# Shaping a minibinder against flavin reductase

An isoleucine on a strand of flavin reductase stood out at this site, offering both a backbone to pair with and a greasy side chain to cover. Nothing was tested at the bench: all structures and effects on binding came from computation.

Target sequence: MRRLASAVTVITAAHAGRRHGMTATAVTSVSSAPPSLLACINRAAGLHDPLVASGRFCINILYADQSEIAEAFGGKLPNDERFSVGAWAASAGGLPFLREAQASIFCDLDLVTPYGTHSVVIGRISDILVAGHVAPLLYQDGRYTVGLGDGIDWVVPI

Starting binder, 93 residues: DFEELLELIQLLMSLLGNMSSEMGKIIFEELEEEFKKFNPNIKLEIGKDSKGKILYYIRLSAEIFSNEEKMKELEQKLRDFIEYFEEKKAKSQ

Predicted starting complex, target first:
């Protein structure tokens, strides 16, 4: 049996003019027809009821160097302070997404099934936004070189 | 499948992000033209992160994933672009 997905994400939703978000690692693909994914959300989490009520959510996949965001949304900060960490924008309906996320996957809620302490939610994927940074160009000694920024590199899966 | 497609897109966007700002803009415009011809529901956008660094985005709508043939065509197109840009990067190094 394969391990569940190990990617660190922030699940976000908007409801009644408020933004909600929670760090999660239990997100996996379900079907390609329709394109869909599954997340397990603790029913006591502040995100749960707003997500279900709004019927829309976003999965923001983090880079390894974004641990500050993961910690904020993982319980280090209360919900109304979390969005001060990271650069958040709003899509249609006020749904927050992280501008510098590795990817943002926008979902329409399709199914909610409670199980124990959690709900299994299935979302149909409506849009995917994938971001890439441009490496800074440096000019040194009459030549152009490529800087690696603050030691942050893009991971190239090969 | 969806995870393979996401990985290919992330690889392509990483290659763009590792180019100089001038080369990245040129290649981004080439990609935009090619994707418009291939599928107008694929959008390429430019933005900035919280530090002001340029971000390139590719946006895919669910229509791309509705048909296995369309997904396979997109996967092949992405592989072709990746090979093209790896060759171009190697030449310009």

That isoleucine was target I128. The binder's second strand paired with target I128, V130 and G132, while its first and third helices brought F2 and F65 against I128 and its neighbours. Each trial mutated the baseline, the best binder up to that point.

## The paired strands

In trial 1, L60K was predicted to make the binder hold the target far less avidly. Binder L60, on the second strand, had made a backbone hydrogen bond with target I128; with lysine, no reliable complex emerged. A charge was probably costly beside this nonpolar patch.

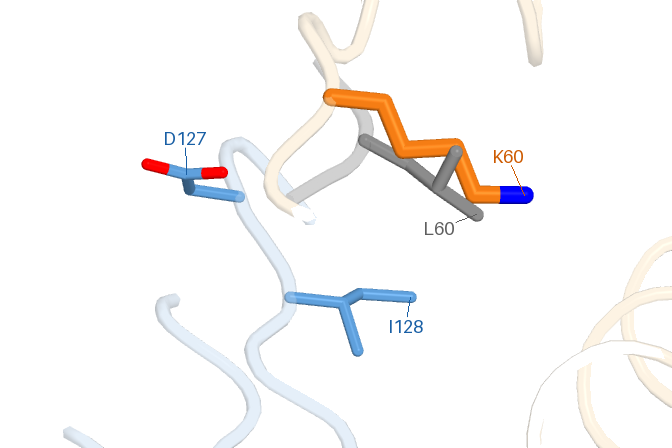
L60K near target D127 and I128, with the old side chain gray, the new one orange and target residues blue. Here and below, any dashes link polar atoms that lie close in one sampled model; the text counts only contacts that most of the models share.

In trial 2, the prediction was that L60I strengthened binding, and it entered the baseline. The backbone bond to target I128 persisted, so the contacts left the gain unexplained. Isoleucine's beta-branched shape favors strands and may have steadied this one.

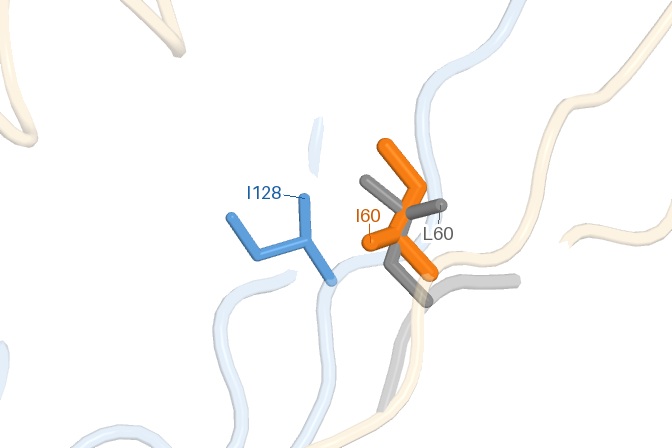
L60I beside target I128.

With I54V, L55M and Y57I, trial 3 ranked below the baseline in predicted binding. In a shifted pose, binder V54 paired with target V134, and binder M55 reached target A131. However, binder I57 lost tyrosine's hydrogen bond to the target R99 backbone and only grazed target L129 and A131, losses that may have outweighed the gains.

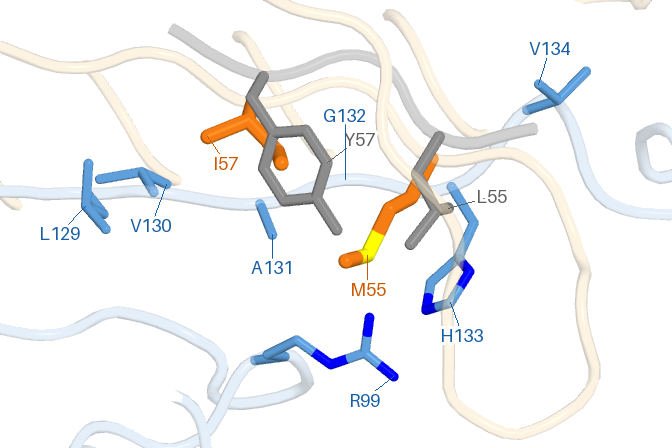
L55M and Y57I with target R99, L129, A131 and H133.

The trial 4 variant, with L55M, R59Y and S61G, was predicted to associate far more readily and became the baseline. As the binder shifted, its Y59 replaced arginine's salt bridge to target D127 with a hydrogen bond and lay against target W154 and P157. Binder M55 added contact with target E100, while binder G61 remained peripheral. The aromatic packing plausibly helped, but no mutation could be credited alone.

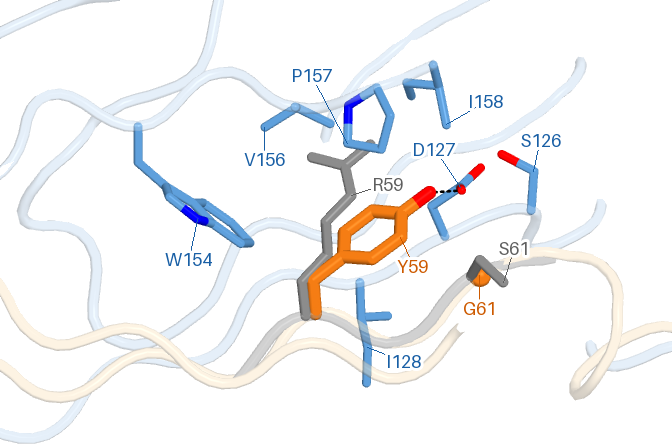
R59Y and S61G near target D127, W154 and P157, with the old binder laid onto the new pose.

In trial 5, E7Y, I58L and G61F gave far less avid modelled binding. The pose moved, and binder L58 kept its backbone bond to target V130 but lost the packing that isoleucine had supplied. Neither new ring found a firm contact. Strand pairing alone was apparently insufficient.

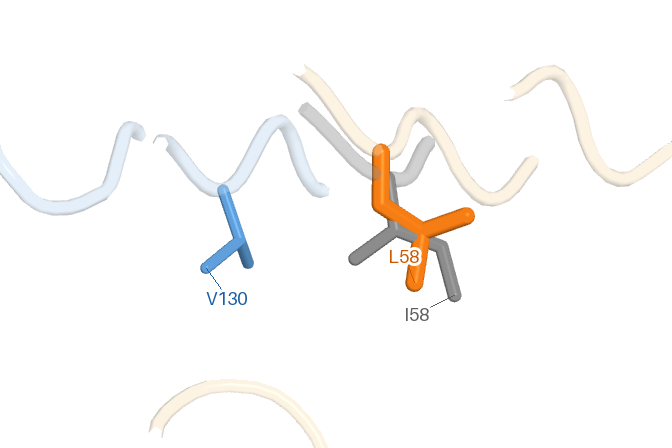
I58L beside target V130.

## The hydrophobic patch beside the strand

For trial 6, the expectation was that F2W, E45D and Y57L weakened binding. Binder W2 reached more of the patch and hydrogen-bonded to target S29 and S36, but no longer touched target I128. Binder D45 lost target W154, and binder L57 lacked the hydroxyl for bonding to target R99. The larger ring's new contacts did not secure a net gain.

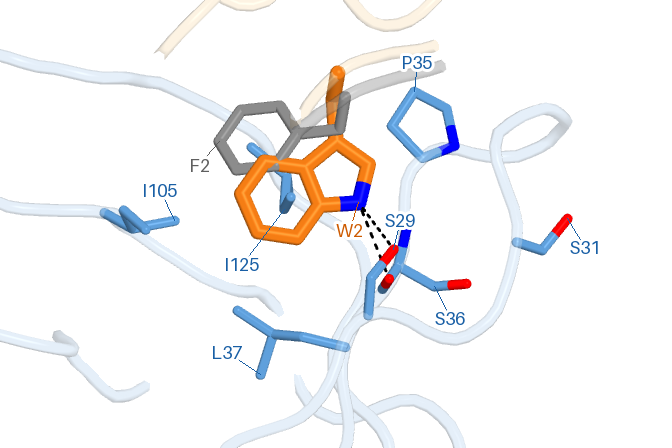
F2W among target S29, P35, S36, L37, I105 and I125.

With Q10M, F65I and E75I, trial 7 ranked alongside the baseline in computed binding and was not retained. Binder M10 traded a hydrogen bond to target Q102 for packing against target I61. Binder I65 still touched target P35 and I125 but lost D127 and I128, while binder position 75 stayed off the interface.

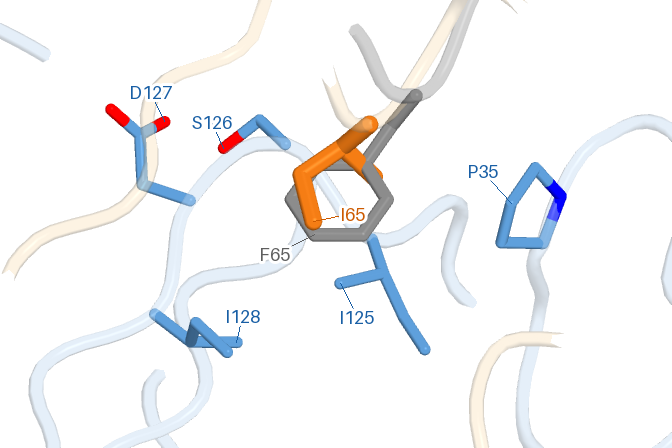
F65I near target P35, I125 and I128.

Carrying F65I alone, the trial 8 variant was predicted to associate far less readily. The binder moved, its I65 made no lasting contact, and its F2 lost target L37 and I105. The ring thus seemed to help seat the binder. The companion mutations in trial 7 may have compensated, although how was unclear.

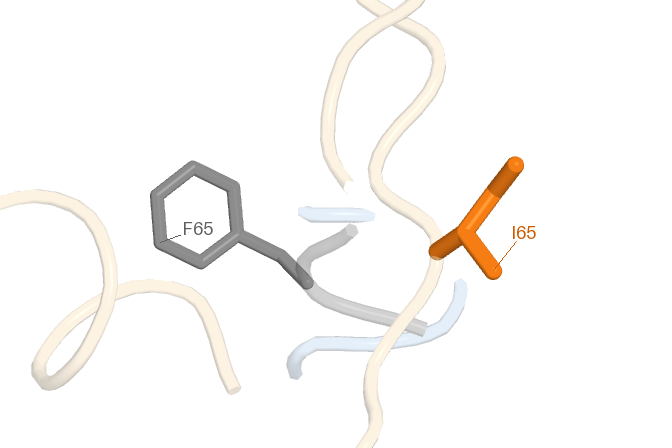
F65I, with the old binder laid onto the new pose and no target residue close enough to draw.

In trial 9, F2L, Y56F and F65Q left the binder far less avid in the prediction. Binder L2 fell short of target L37 and I128, and polar binder Q65 lost target P35. Binder F56 preserved the old contacts, which pointed suspicion toward the two removed rings.

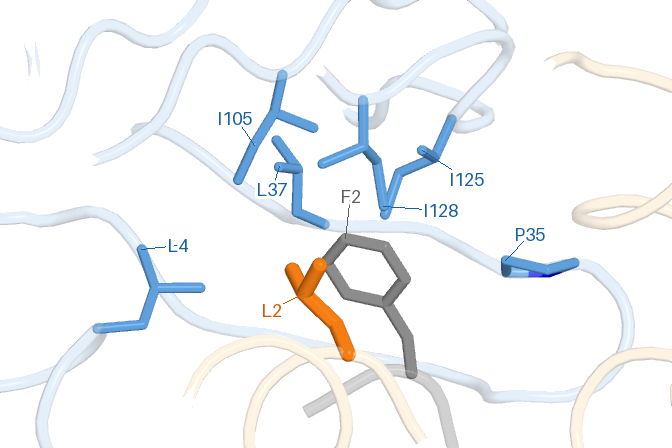
F2L among target L37, I105, I125 and I128.

In trial 10, the calculation suggested that A62S left binding about unchanged, so alanine stayed. This third-helix position kept its backbone bond to target S126, and serine added some packing there. A main-chain bond could presumably accommodate either small residue.

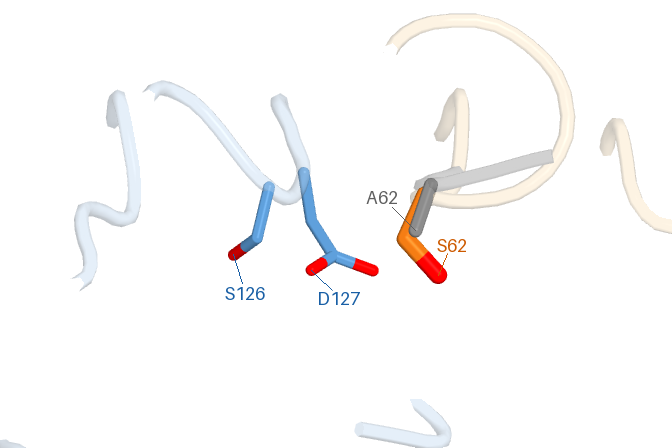
A62S beside target S126 and D127.

With F2A, L6D and L11D, trial 11 ranked far below the baseline in predicted binding, and no dependable pose was found. Alanine removed the ring covering target L37, I105, I125 and I128. The aspartates replaced leucines that had only brushed the target, and their charges may also have destabilized the binder's first helix.

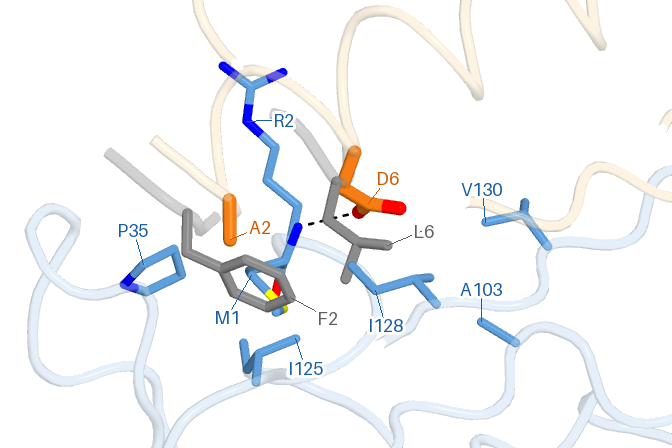
F2A and L6D near target A103, I125, I128 and V130.

The trial 12 variant, with G17N, D49A and F65Y, was expected to associate far less readily and could not be placed with confidence. Previously, binder G17 had bonded to the target A135 backbone, binder D49 had touched target E100 and H133, and binder F65 had covered the patch. Crowding at the glycine site or burial of a hydroxyl were possible causes.

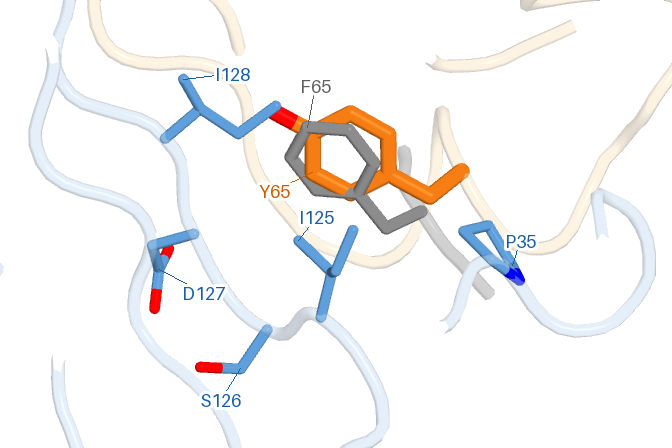
F65Y near target P35, I125, D127 and I128.

## The strand and its flanking loops

In trial 13, S14N, S50W and I60L gave far less avid computed binding. In the binder's loop, W50 kept a backbone bond to target E100 but lost serine's side-chain bond. Binder L60 retained its contacts with target I128 as the pose shifted. Undoing trial 2 probably contributed nonetheless.

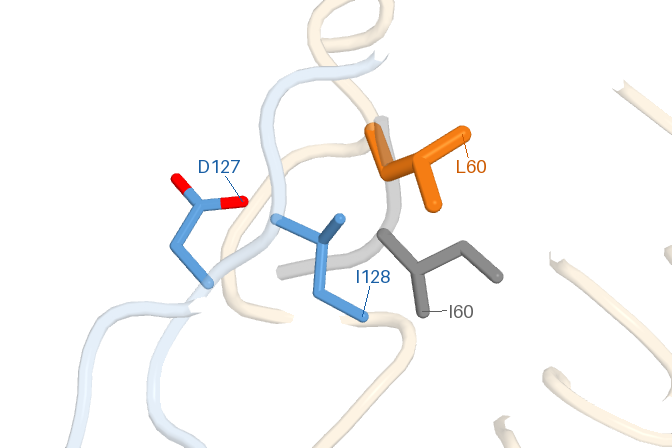
I60L beside target D127 and I128.

For trial 14, the prediction was that Q10M, D49S and Y59Q left binding much the same, and none was kept. Binder M10 lost the hydrogen bond to target Q102, and binder Q59 gave up tyrosine's hold on target D127, W154 and P157. Binder S49 removed a negative charge near target E100, perhaps offsetting those losses.

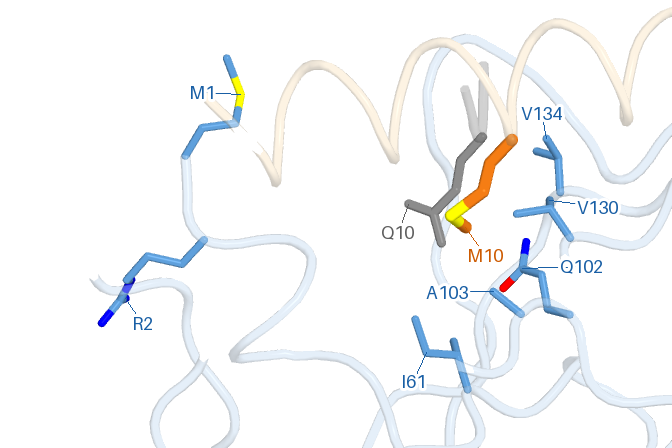
Q10M near target I61, Q102 and V130.

With G52K, I58L and M71D, trial 15 ranked far below the baseline in modelled binding. The pose shifted, and binder L58 again lost packing against target V130. On the binder's fourth helix, D71 gave up methionine's contact with target P35, a poor partner for a charge. Binder K52 found no steady partner.

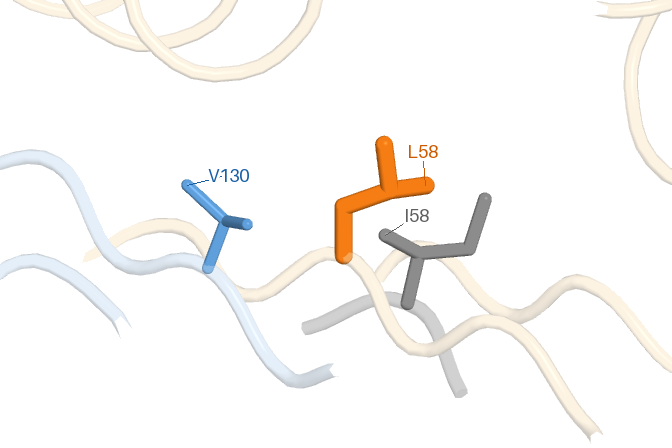
I58L next to target V130.

## Along the first helix

The trial 16 variant, with I9A, S14R and G17A, was predicted to associate more readily and became the baseline. In a shifted pose, binder R14 stretched across target A135, L137 and V146, probably using its long hydrocarbon stem. Binder A9 still touched target V130, while binder A17 exchanged a backbone bond to target A135 for contact with target H133. Their separate contributions remained unknown.

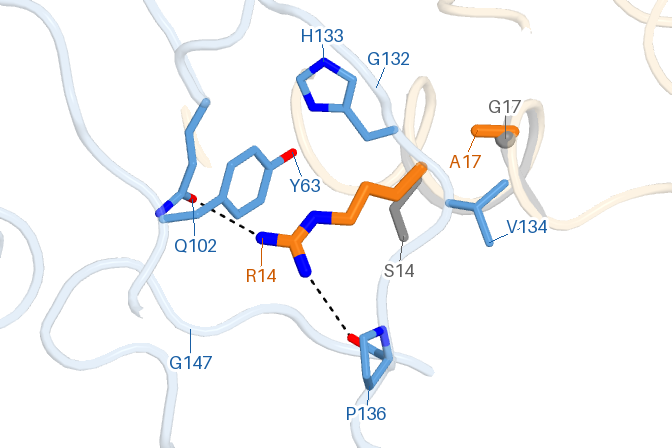
S14R and G17A near target H133, V134 and P136, with the old binder laid onto the new pose.

In trial 17, with L11I, L12T and K89L, the binder was expected to bind about as before, so the baseline stood. Binder I11 kept target Y144 and T145 but lost V146. Binder positions 12 and 89 had little or no target contact either way, which may explain the tolerance.

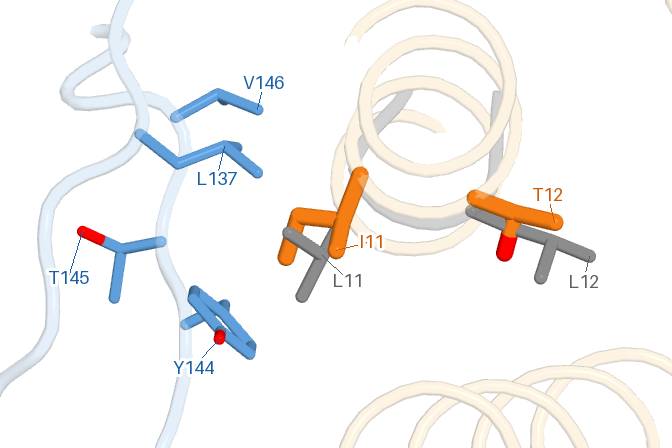
L11I and L12T with target L137, Y144, T145 and V146.

## The whole interface

The best design came from trial 16 and ranked far above the start in predicted binding, with a confidently modelled interface. It carried I9A, S14R, G17A, L55M, R59Y, L60I and S61G.

Final sequence: DFEELLELAQLLMRLLANMSSEMGKIIFEELEEEFKKFNPNIKLEIGKDSKGKIMYYIYIGAEIFSNEEKMKELEQKLRDFIEYFEEKKAKSQ

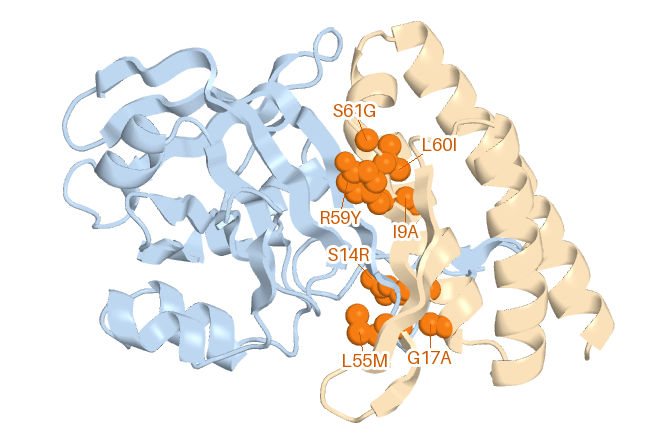
The final complex, with the target pale blue, the binder pale orange and side chains changed from the start as orange spheres.

The predictions favored a binder strand paired with target I128, V130 and G132, with isoleucine at binder positions 58 and 60 and a tyrosine at 57 reaching the target R99 backbone. They favored phenylalanines at binder positions 2 and 65 over the patch around target I125 and I128. Binder M55, Y59 and R14 extended the packing, although each arrived with other mutations and Y59 was replaceable in one combination. Alanine or serine served at binder position 62.

The predictions disfavored lysine at binder position 60 and an isolated swap of F65 for isoleucine. Less certainly, since the evidence came from combined mutations, they argued against leucine at binder position 58, smaller residues at 2 or 57, and aspartates in place of nonpolar helix residues near the target.